# Reshaping a minibinder for Fasciclin-1

Target, a FAS1 domain of Drosophila melanogaster Fasciclin-1: LKNAEEFNVDNIGVRTYRSQVTMAKKESVYDAAGQHTFLVPVDEGFKLSARSSLVDGKVIDGHVIPNTVIFTAAAQHDDPKASAAFEDLLKVTVSFFKQKNGKMYVKSNTIVGDAKHRVGVVLAEIVKANIPVSNGVVHLIHRPL

Starting binder, 63 residues: QIDEKDAKKVWKKNKGIYKAILEFFKEISKKMSEKEKEKLMKELFEKNPEALKYRLEEYKESQ

Backbone model:
């Protein structure tokens, strides 16, 4: 029974994203000093998303809101924050919003694209929020941004 | 200040994904005992008590 409460959670993994972070040489993002908000896609999202093969270092930077800790209850509705990919000319912002059904989402918006990074909005449902780590807070999202 | 019973309950209910995230962030390793991992999670909740609060609110709503 100890593992029964964790079946929904034990089967949620982040191995695919972790592998992509390693391949992109972005491990230092996750030990960066300070207090940050990290959006981490779960493994199932890579099976369901056409984007899974396009997660590179700039996309990974778009999963981090630097120097800002956002717990879901304190998140302002649809208030864009600069991601770590904002400074690299893609101008990626991230915002939180709650739908009437109570589900909460992250909205990623690439304001300036390039040949590999299309302009536009990606929505990802938050599947488990507010996981503390030593350098901030993690929200698990259902698909990569 | 946090209630250690609450932190232990939340850890036990979410242990698998918490371990996966903490391993990803290199906060824990496979050589650490389950008791050591639980202690670290308690310390993380002490640093960010809002994380514990929101999890407990979810638990109460699911009952």
């Amino acid at each position: 029974l100890k593992n029964a409460e964790e079946f929904n959670v034990d089967n949620i993994g982040v191995r695919t994203y972790r592998s992509q972070v390693t391949m992109a040489k972005k491990e230092s993002v996750y030990d960066a000093a300070g207090q940050h908000t990290f959006l981490v896609p779960v493994d199932e999202g890579f099976k369901l998303s056409a984007r899974s093969s396009l997660v590179d270092g700039k996309v990974i930077d778009g999963h981090v809101i630097p120097n800002t800790v956002i717990f879901t209850a304190a998140a302002q509705h649809d208030d864009p924050k600069a991601s770590a990919a904002f400074e690299d000319l893609l101008k990626v912002t991230v915002s939180f919003f709650k739908q009437k059904n109570g589900k909460m989402y992250v909205k990623s918006n690439t304001i300036v694209g390039d040949a590999k990074h299309r302009v536009g909005v990606v929505l990802a449902e938050i599947v488990k929020a507010n996981i503390p780590v030593s350098n901030g807070v993690v929200h698990l999202i259902h698909r990569p941004l | 200040q946090i209630d250690e019973k609450d932190a232990k309950k939340v850890w036990k209910k979410n242990k698998g994904i918490y371990k996966a995230i903490l391993e990803f962030f290199k906060e824990i390793s496979k050589k650490m005992s389950e008791k050591e991992k639980e202690k670290l999670m308690k310390e993380l909740f002490e640093k960010n008590p809002e994380a514990l609060k929101y999890r407990l609110e979810e638990y109460k709503e699911s009952q």

The binder's first helix lays Ile17, Ile21, Phe24 and Phe25 against a largely hydrophobic target surface that includes Tyr30, Val40, Val138 and Leu140. Its other two helices cover the target stretch from Lys128 to Ser134 and reach target Phe71. All structures and binding outcomes here are computer predictions, not measurements.

## Step 1: isoleucine in place of Ala20, histidine in place of Leu44

How do a bulkier position 20 and a more polar position 44 fare?

Prediction: The modelled interaction gets much weaker. Ala20 only grazes target Val14, and Leu44 rests on target Pro132, Val133 and Ser134, but the variant cannot be placed reliably. Isoleucine may crowd the interface, though this step cannot separate the changes.

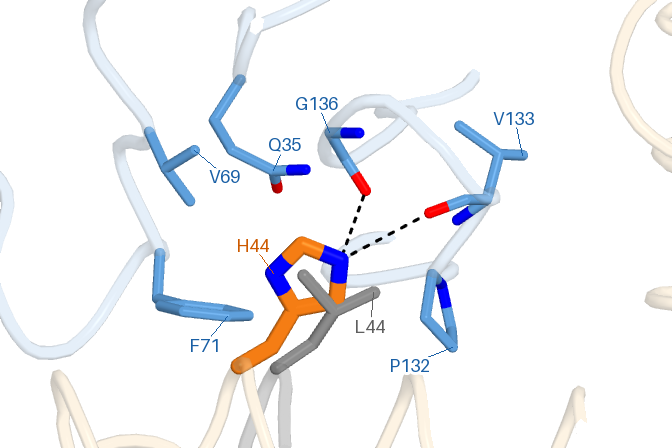
Histidine (orange) in place of Leu44 (gray), with the old binder overlaid on the new pose and target residues, including Phe71, Pro132 and Val133, in blue. Here and below, any dashes link polar atoms that lie close in one sampled model; some don't hold up in repeat predictions, and the text doesn't count them.

## Step 2: phenylalanine in place of Ala7

What does an aromatic ring early in the first helix do?

Prediction: Predicted affinity is higher, making this the running best. Neither side chain keeps a steady hold on the target, so contacts do not explain the gain.

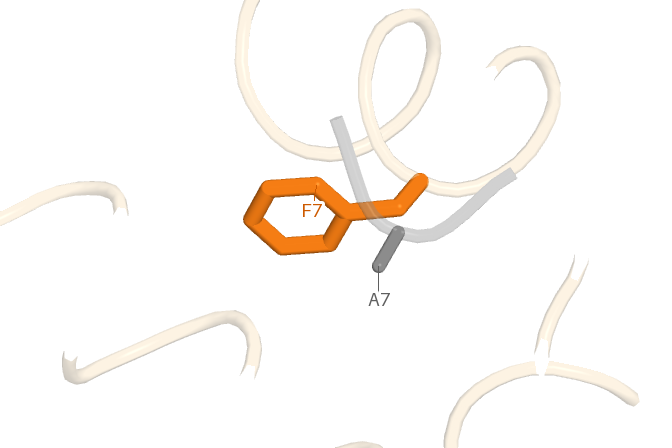
Phenylalanine in place of Ala7, with no target residue near enough to show.

## Step 3: glycine in place of Ser29, histidine in place of Leu44

What follows from pairing a loop glycine with histidine in the second helix?

Prediction: Predicted affinity is essentially unchanged, and neither change is kept. Position 29 has no lasting target contact either way, and histidine meets the same residues as leucine. Binder Phe24 trades target Val21 and Val40 for Val14.

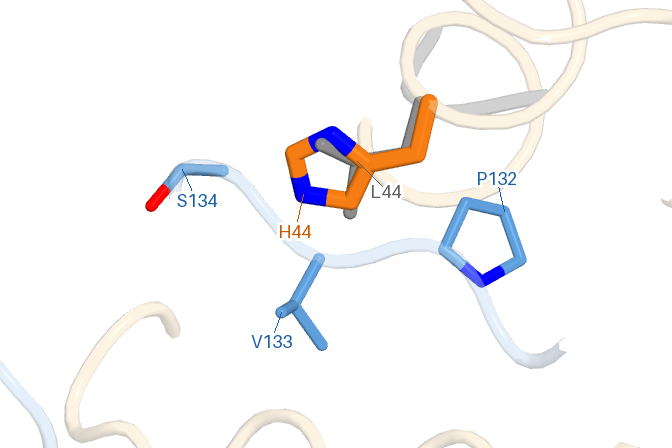
Histidine in place of Leu44, beside target Pro132, Val133 and Ser134.

## Step 4: aspartate in place of Glu23, histidine in place of Leu44

What if that histidine comes with a shorter acidic side chain?

Prediction: The modelled interaction gets stronger, and both changes join Phe7 in the running best. Where Glu23 merely brushes target Arg18, Asp23 forms a salt bridge with it, while His44 retains leucine's partners. The charge pair may contribute, but aspartate is not tested alone.

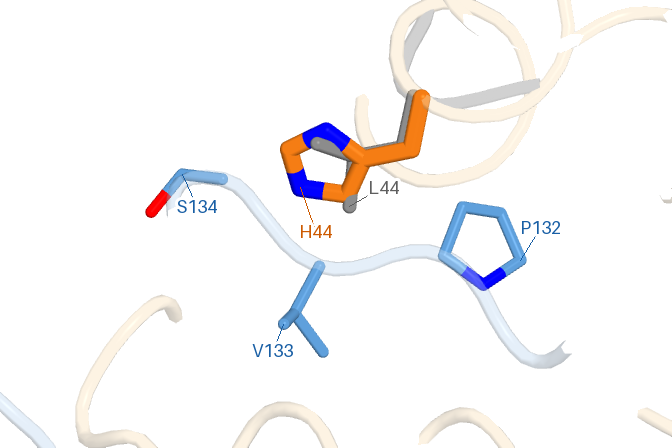
Histidine in place of Leu44, with target Pro132, Val133 and Ser134.

## Step 5: tyrosine in place of Phe24

Does one added hydroxyl matter?

Prediction: Predicted affinity is far lower than for the running best. Phe24 nestles among target Val14, Tyr17, Arg18, Tyr30 and Val40, whereas the tyrosine variant has no dependable pose. This mostly nonpolar pocket probably lacks room or a hydrogen-bond partner for the hydroxyl.

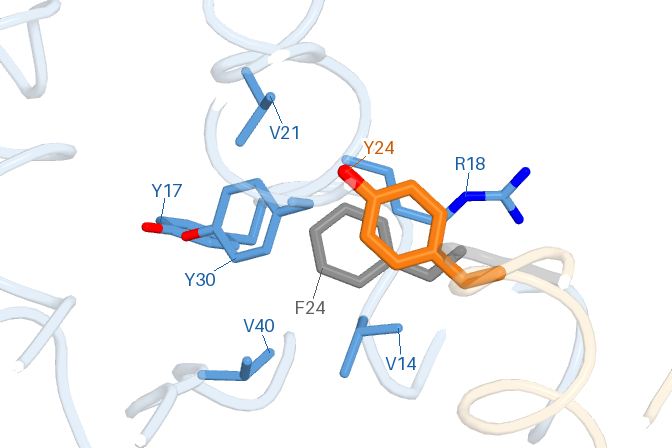
Tyrosine in place of Phe24, amid target Val14, Tyr17, Arg18, Val21, Tyr30 and Val40.

## Step 6: isoleucine in place of Tyr18, tryptophan in place of Arg55

What happens when the first helix loses an aromatic residue and the third gains one?

Prediction: The modelled interaction holds about level, so the running best stands. Position 18 loses target Ile131, and binder Ile17 loses target Lys128. Trp55 removes a positive charge beside Lys128, lies against target Asn130 and Ile131, and adds a hydrogen bond to the Asn130 backbone. Gains and losses may cancel.

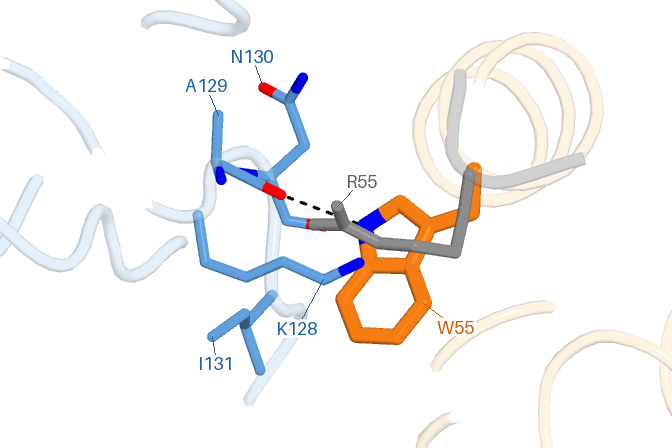
Tryptophan in place of Arg55, beside target Lys128 through Ile131.

## Step 7: isoleucine in place of Phe24

How does a branched aliphatic side chain compare with the ring?

Prediction: A much weaker modelled interaction results. No trustworthy arrangement replaces phenylalanine's fit against target Tyr17, Tyr30 and their neighbours. Taken with step 5, this suggests that the pocket selects for shape as well as hydrophobicity.

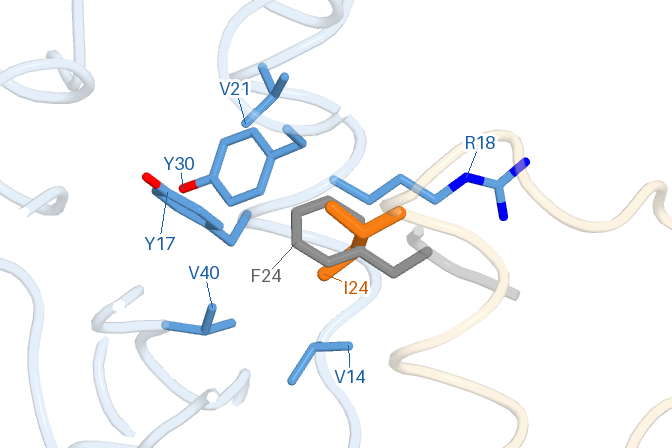
Isoleucine in place of Phe24, with target residues including Tyr17, Tyr30 and Val40.

## Step 8: arginine in place of His44

What does a long, positive side chain do here?

Prediction: Predicted affinity is lower, and histidine stays. Arginine still touches target Pro132, Val133 and Ser134, but the first helix's contacts shift. Binder Ile17 leaves target Ile12 and Lys128 for target Phe7, and binder Asp23 nears the like-charged target Asp10. The cost may therefore be indirect.

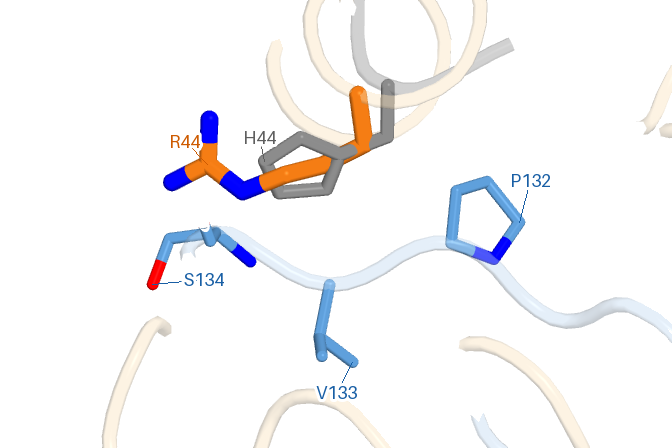
Arginine in place of His44, beside target Pro132, Val133 and Ser134.

## Step 9: glycine in place of Lys26

What comes of removing this loop side chain?

Prediction: The modelled interaction weakens. Lysine's glancing contact with target Arg18 disappears, and binder Ile21 and Phe24 lose target Val14 and Val40, respectively, although new contacts appear elsewhere. Glycine's flexibility may loosen the end of the first helix.

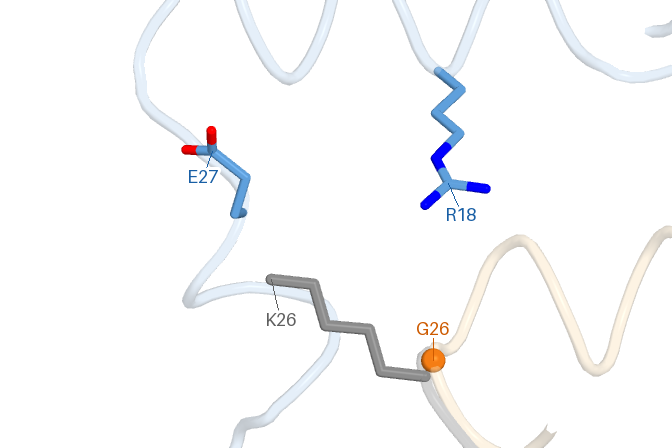
Glycine in place of Lys26, with target Arg18 and Glu27.

## Step 10: glycine in place of Lys26, arginine in place of His44

How do these two changes behave together?

Prediction: The pair has lower predicted affinity than the running best. Gly26 makes no steady contact, and Arg44 keeps histidine's partners. Binder Lys15 gains a salt bridge to target Glu6, but binder Ile17 and Glu50 lose target Ile12 and Phe71, respectively. The new contacts apparently do not compensate.

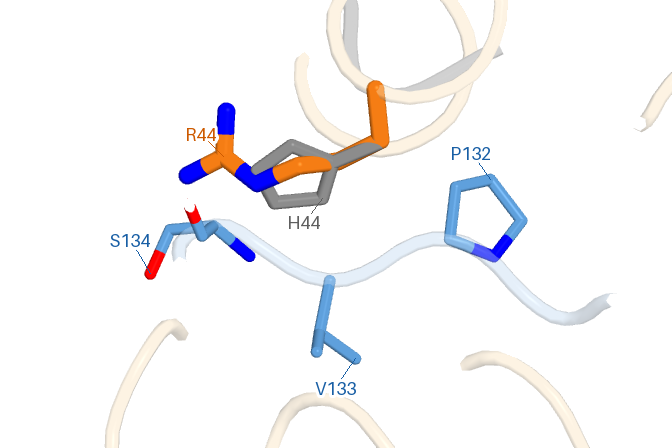
Arginine in place of His44, with target Pro132 through Ser134.

## Step 11: tyrosine in place of Ile17, Phe25 and Lys26

How does the design respond to three tyrosines?

Prediction: Predicted affinity drops sharply, and the pose becomes uncertain. In the running best, Ile17 sits against target Ile12, Lys128 and Leu140, Phe25 meets target Tyr30, Phe38, Val133 and Val138, and Lys26 skims target Arg18. Extra bulk and hydroxyls may disrupt this packing, but no single change can be blamed.

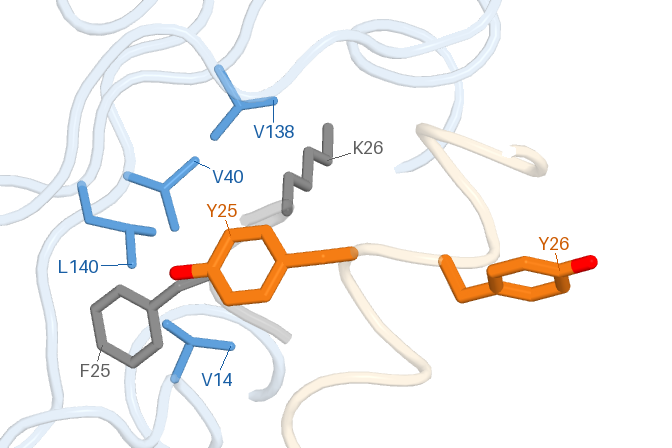
Tyrosine in place of Phe25 and Lys26, with the old binder overlaid on the new pose and target Val14, Val40, Val138 and Leu140 shown.

## Step 12: methionine in place of Ile21, tryptophan in place of Met41, phenylalanine in place of Asn48

What do longer or larger hydrophobic side chains bring?

Prediction: The modelled interaction is far weaker. Before the changes, Ile21 contacts target Val14, Ile131, Val138 and Leu140, Met41 meets target Pro132, and Asn48 meets target Phe71. Afterwards no reliable pose emerges. Poor steric fit is plausible, though its source is unresolved.

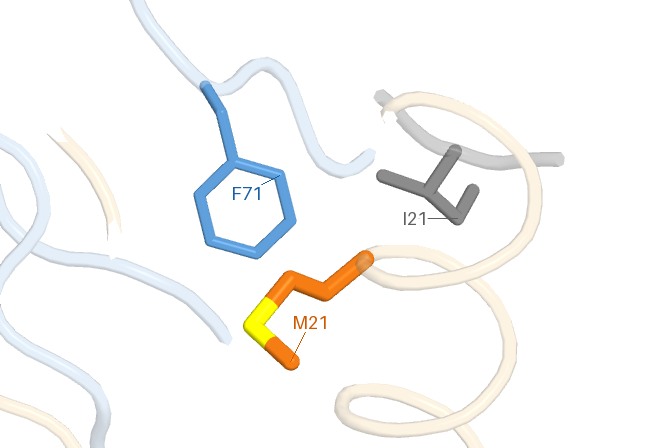
Methionine in place of Ile21, with the old binder overlaid on the new pose and target Phe71 shown.

## Step 13: valine in place of Asn14, arginine in place of Ile17, tyrosine in place of Glu27

What results from redistributing polarity along the first helix and adjoining loop?

Prediction: Predicted affinity is much lower, with no convincing placement of the binder. Asn14 and Glu27 originally form hydrogen bonds with target Lys128 and Ser134, respectively. Losing these could hurt, as could putting a charge where Ile17 meets target Ile12 and Leu140.

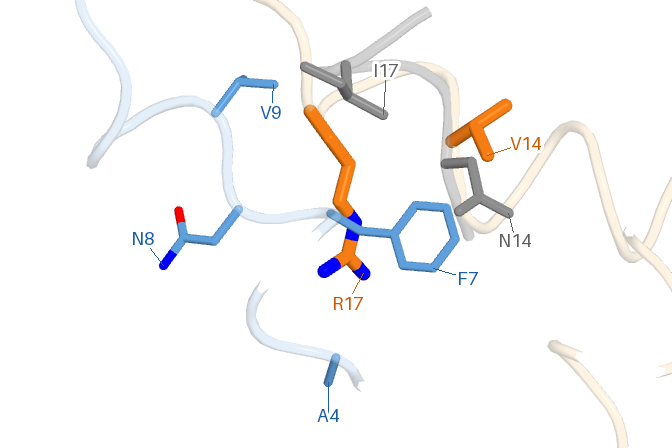
Arginine in place of Ile17 and valine in place of Asn14, with the old binder overlaid on the new pose and target Ala4, Phe7, Asn8 and Val9 shown.

## Step 14: glutamate in place of Asp23, alanine in place of His44, glutamine in place of Arg55

What happens when position 23 reverts, 44 shrinks and 55 turns neutral?

Prediction: The modelled interaction strengthens, and all three changes are kept. Glu23 gives up the salt bridge to target Arg18. Ala44 retains target Pro132 and Val133, while binder Lys47 takes over at Ser134. Gln55 keeps arginine's hydrogen bond to the target Ala129 backbone and adds others to Lys128 and the Asn130 backbone. Relieving repulsion near Lys128 may help, but no change is isolated.

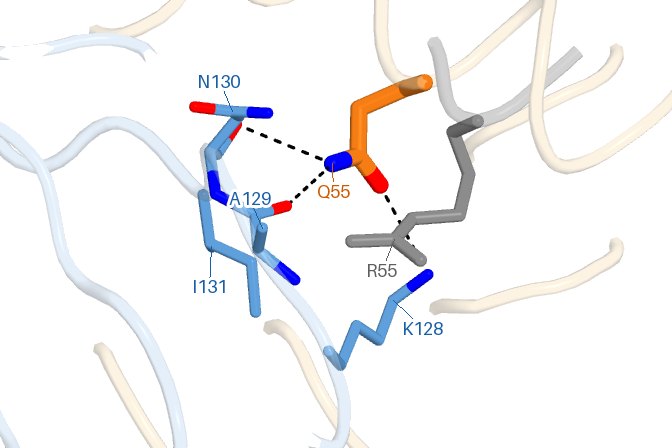
Glutamine in place of Arg55, beside target Lys128 through Ile131.

## What this target wants

The best design overall: QIDEKDFKKVWKKNKGIYKAILEFFKEISKKMSEKEKEKLMKEAFEKNPEALKYQLEEYKESQ

It differs from the start at Phe7, Ala44 and Gln55. Its predicted affinity is far higher, and its interface is modelled with confidence.

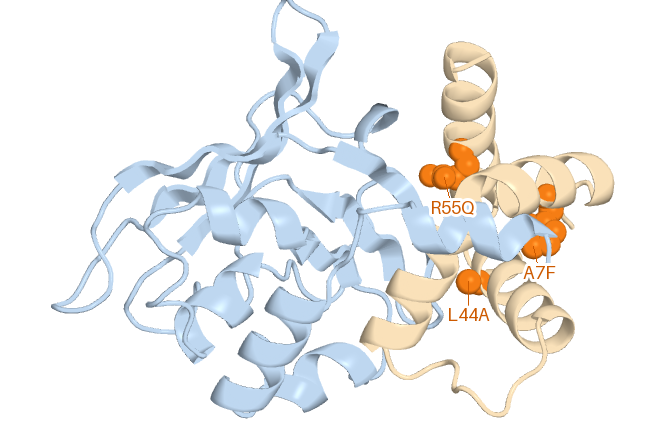
The whole final complex, with the target pale blue, the binder pale orange and side chains that differ from the start as orange spheres.

The predictions favor a nonpolar binder face of Ile17, Ile21, Phe24 and Phe25, flanked by hydrogen bonds from Asn14 and Glu27. The case is clearest for Phe24, where neither tyrosine nor isoleucine substitutes; the others are changed only in groups.

Position 44 covers target Pro132 and Val133 with leucine, histidine or just alanine. Neutral, hydrogen-bonding Gln55 appears to suit target Lys128 and the neighbouring backbone. Binder Phe7 helps for unexplained reasons, and a salt bridge from position 23 is dispensable.

The predictions disfavor arginine at 44, glycine at 26, and combinations that add bulk or charge to the nonpolar face.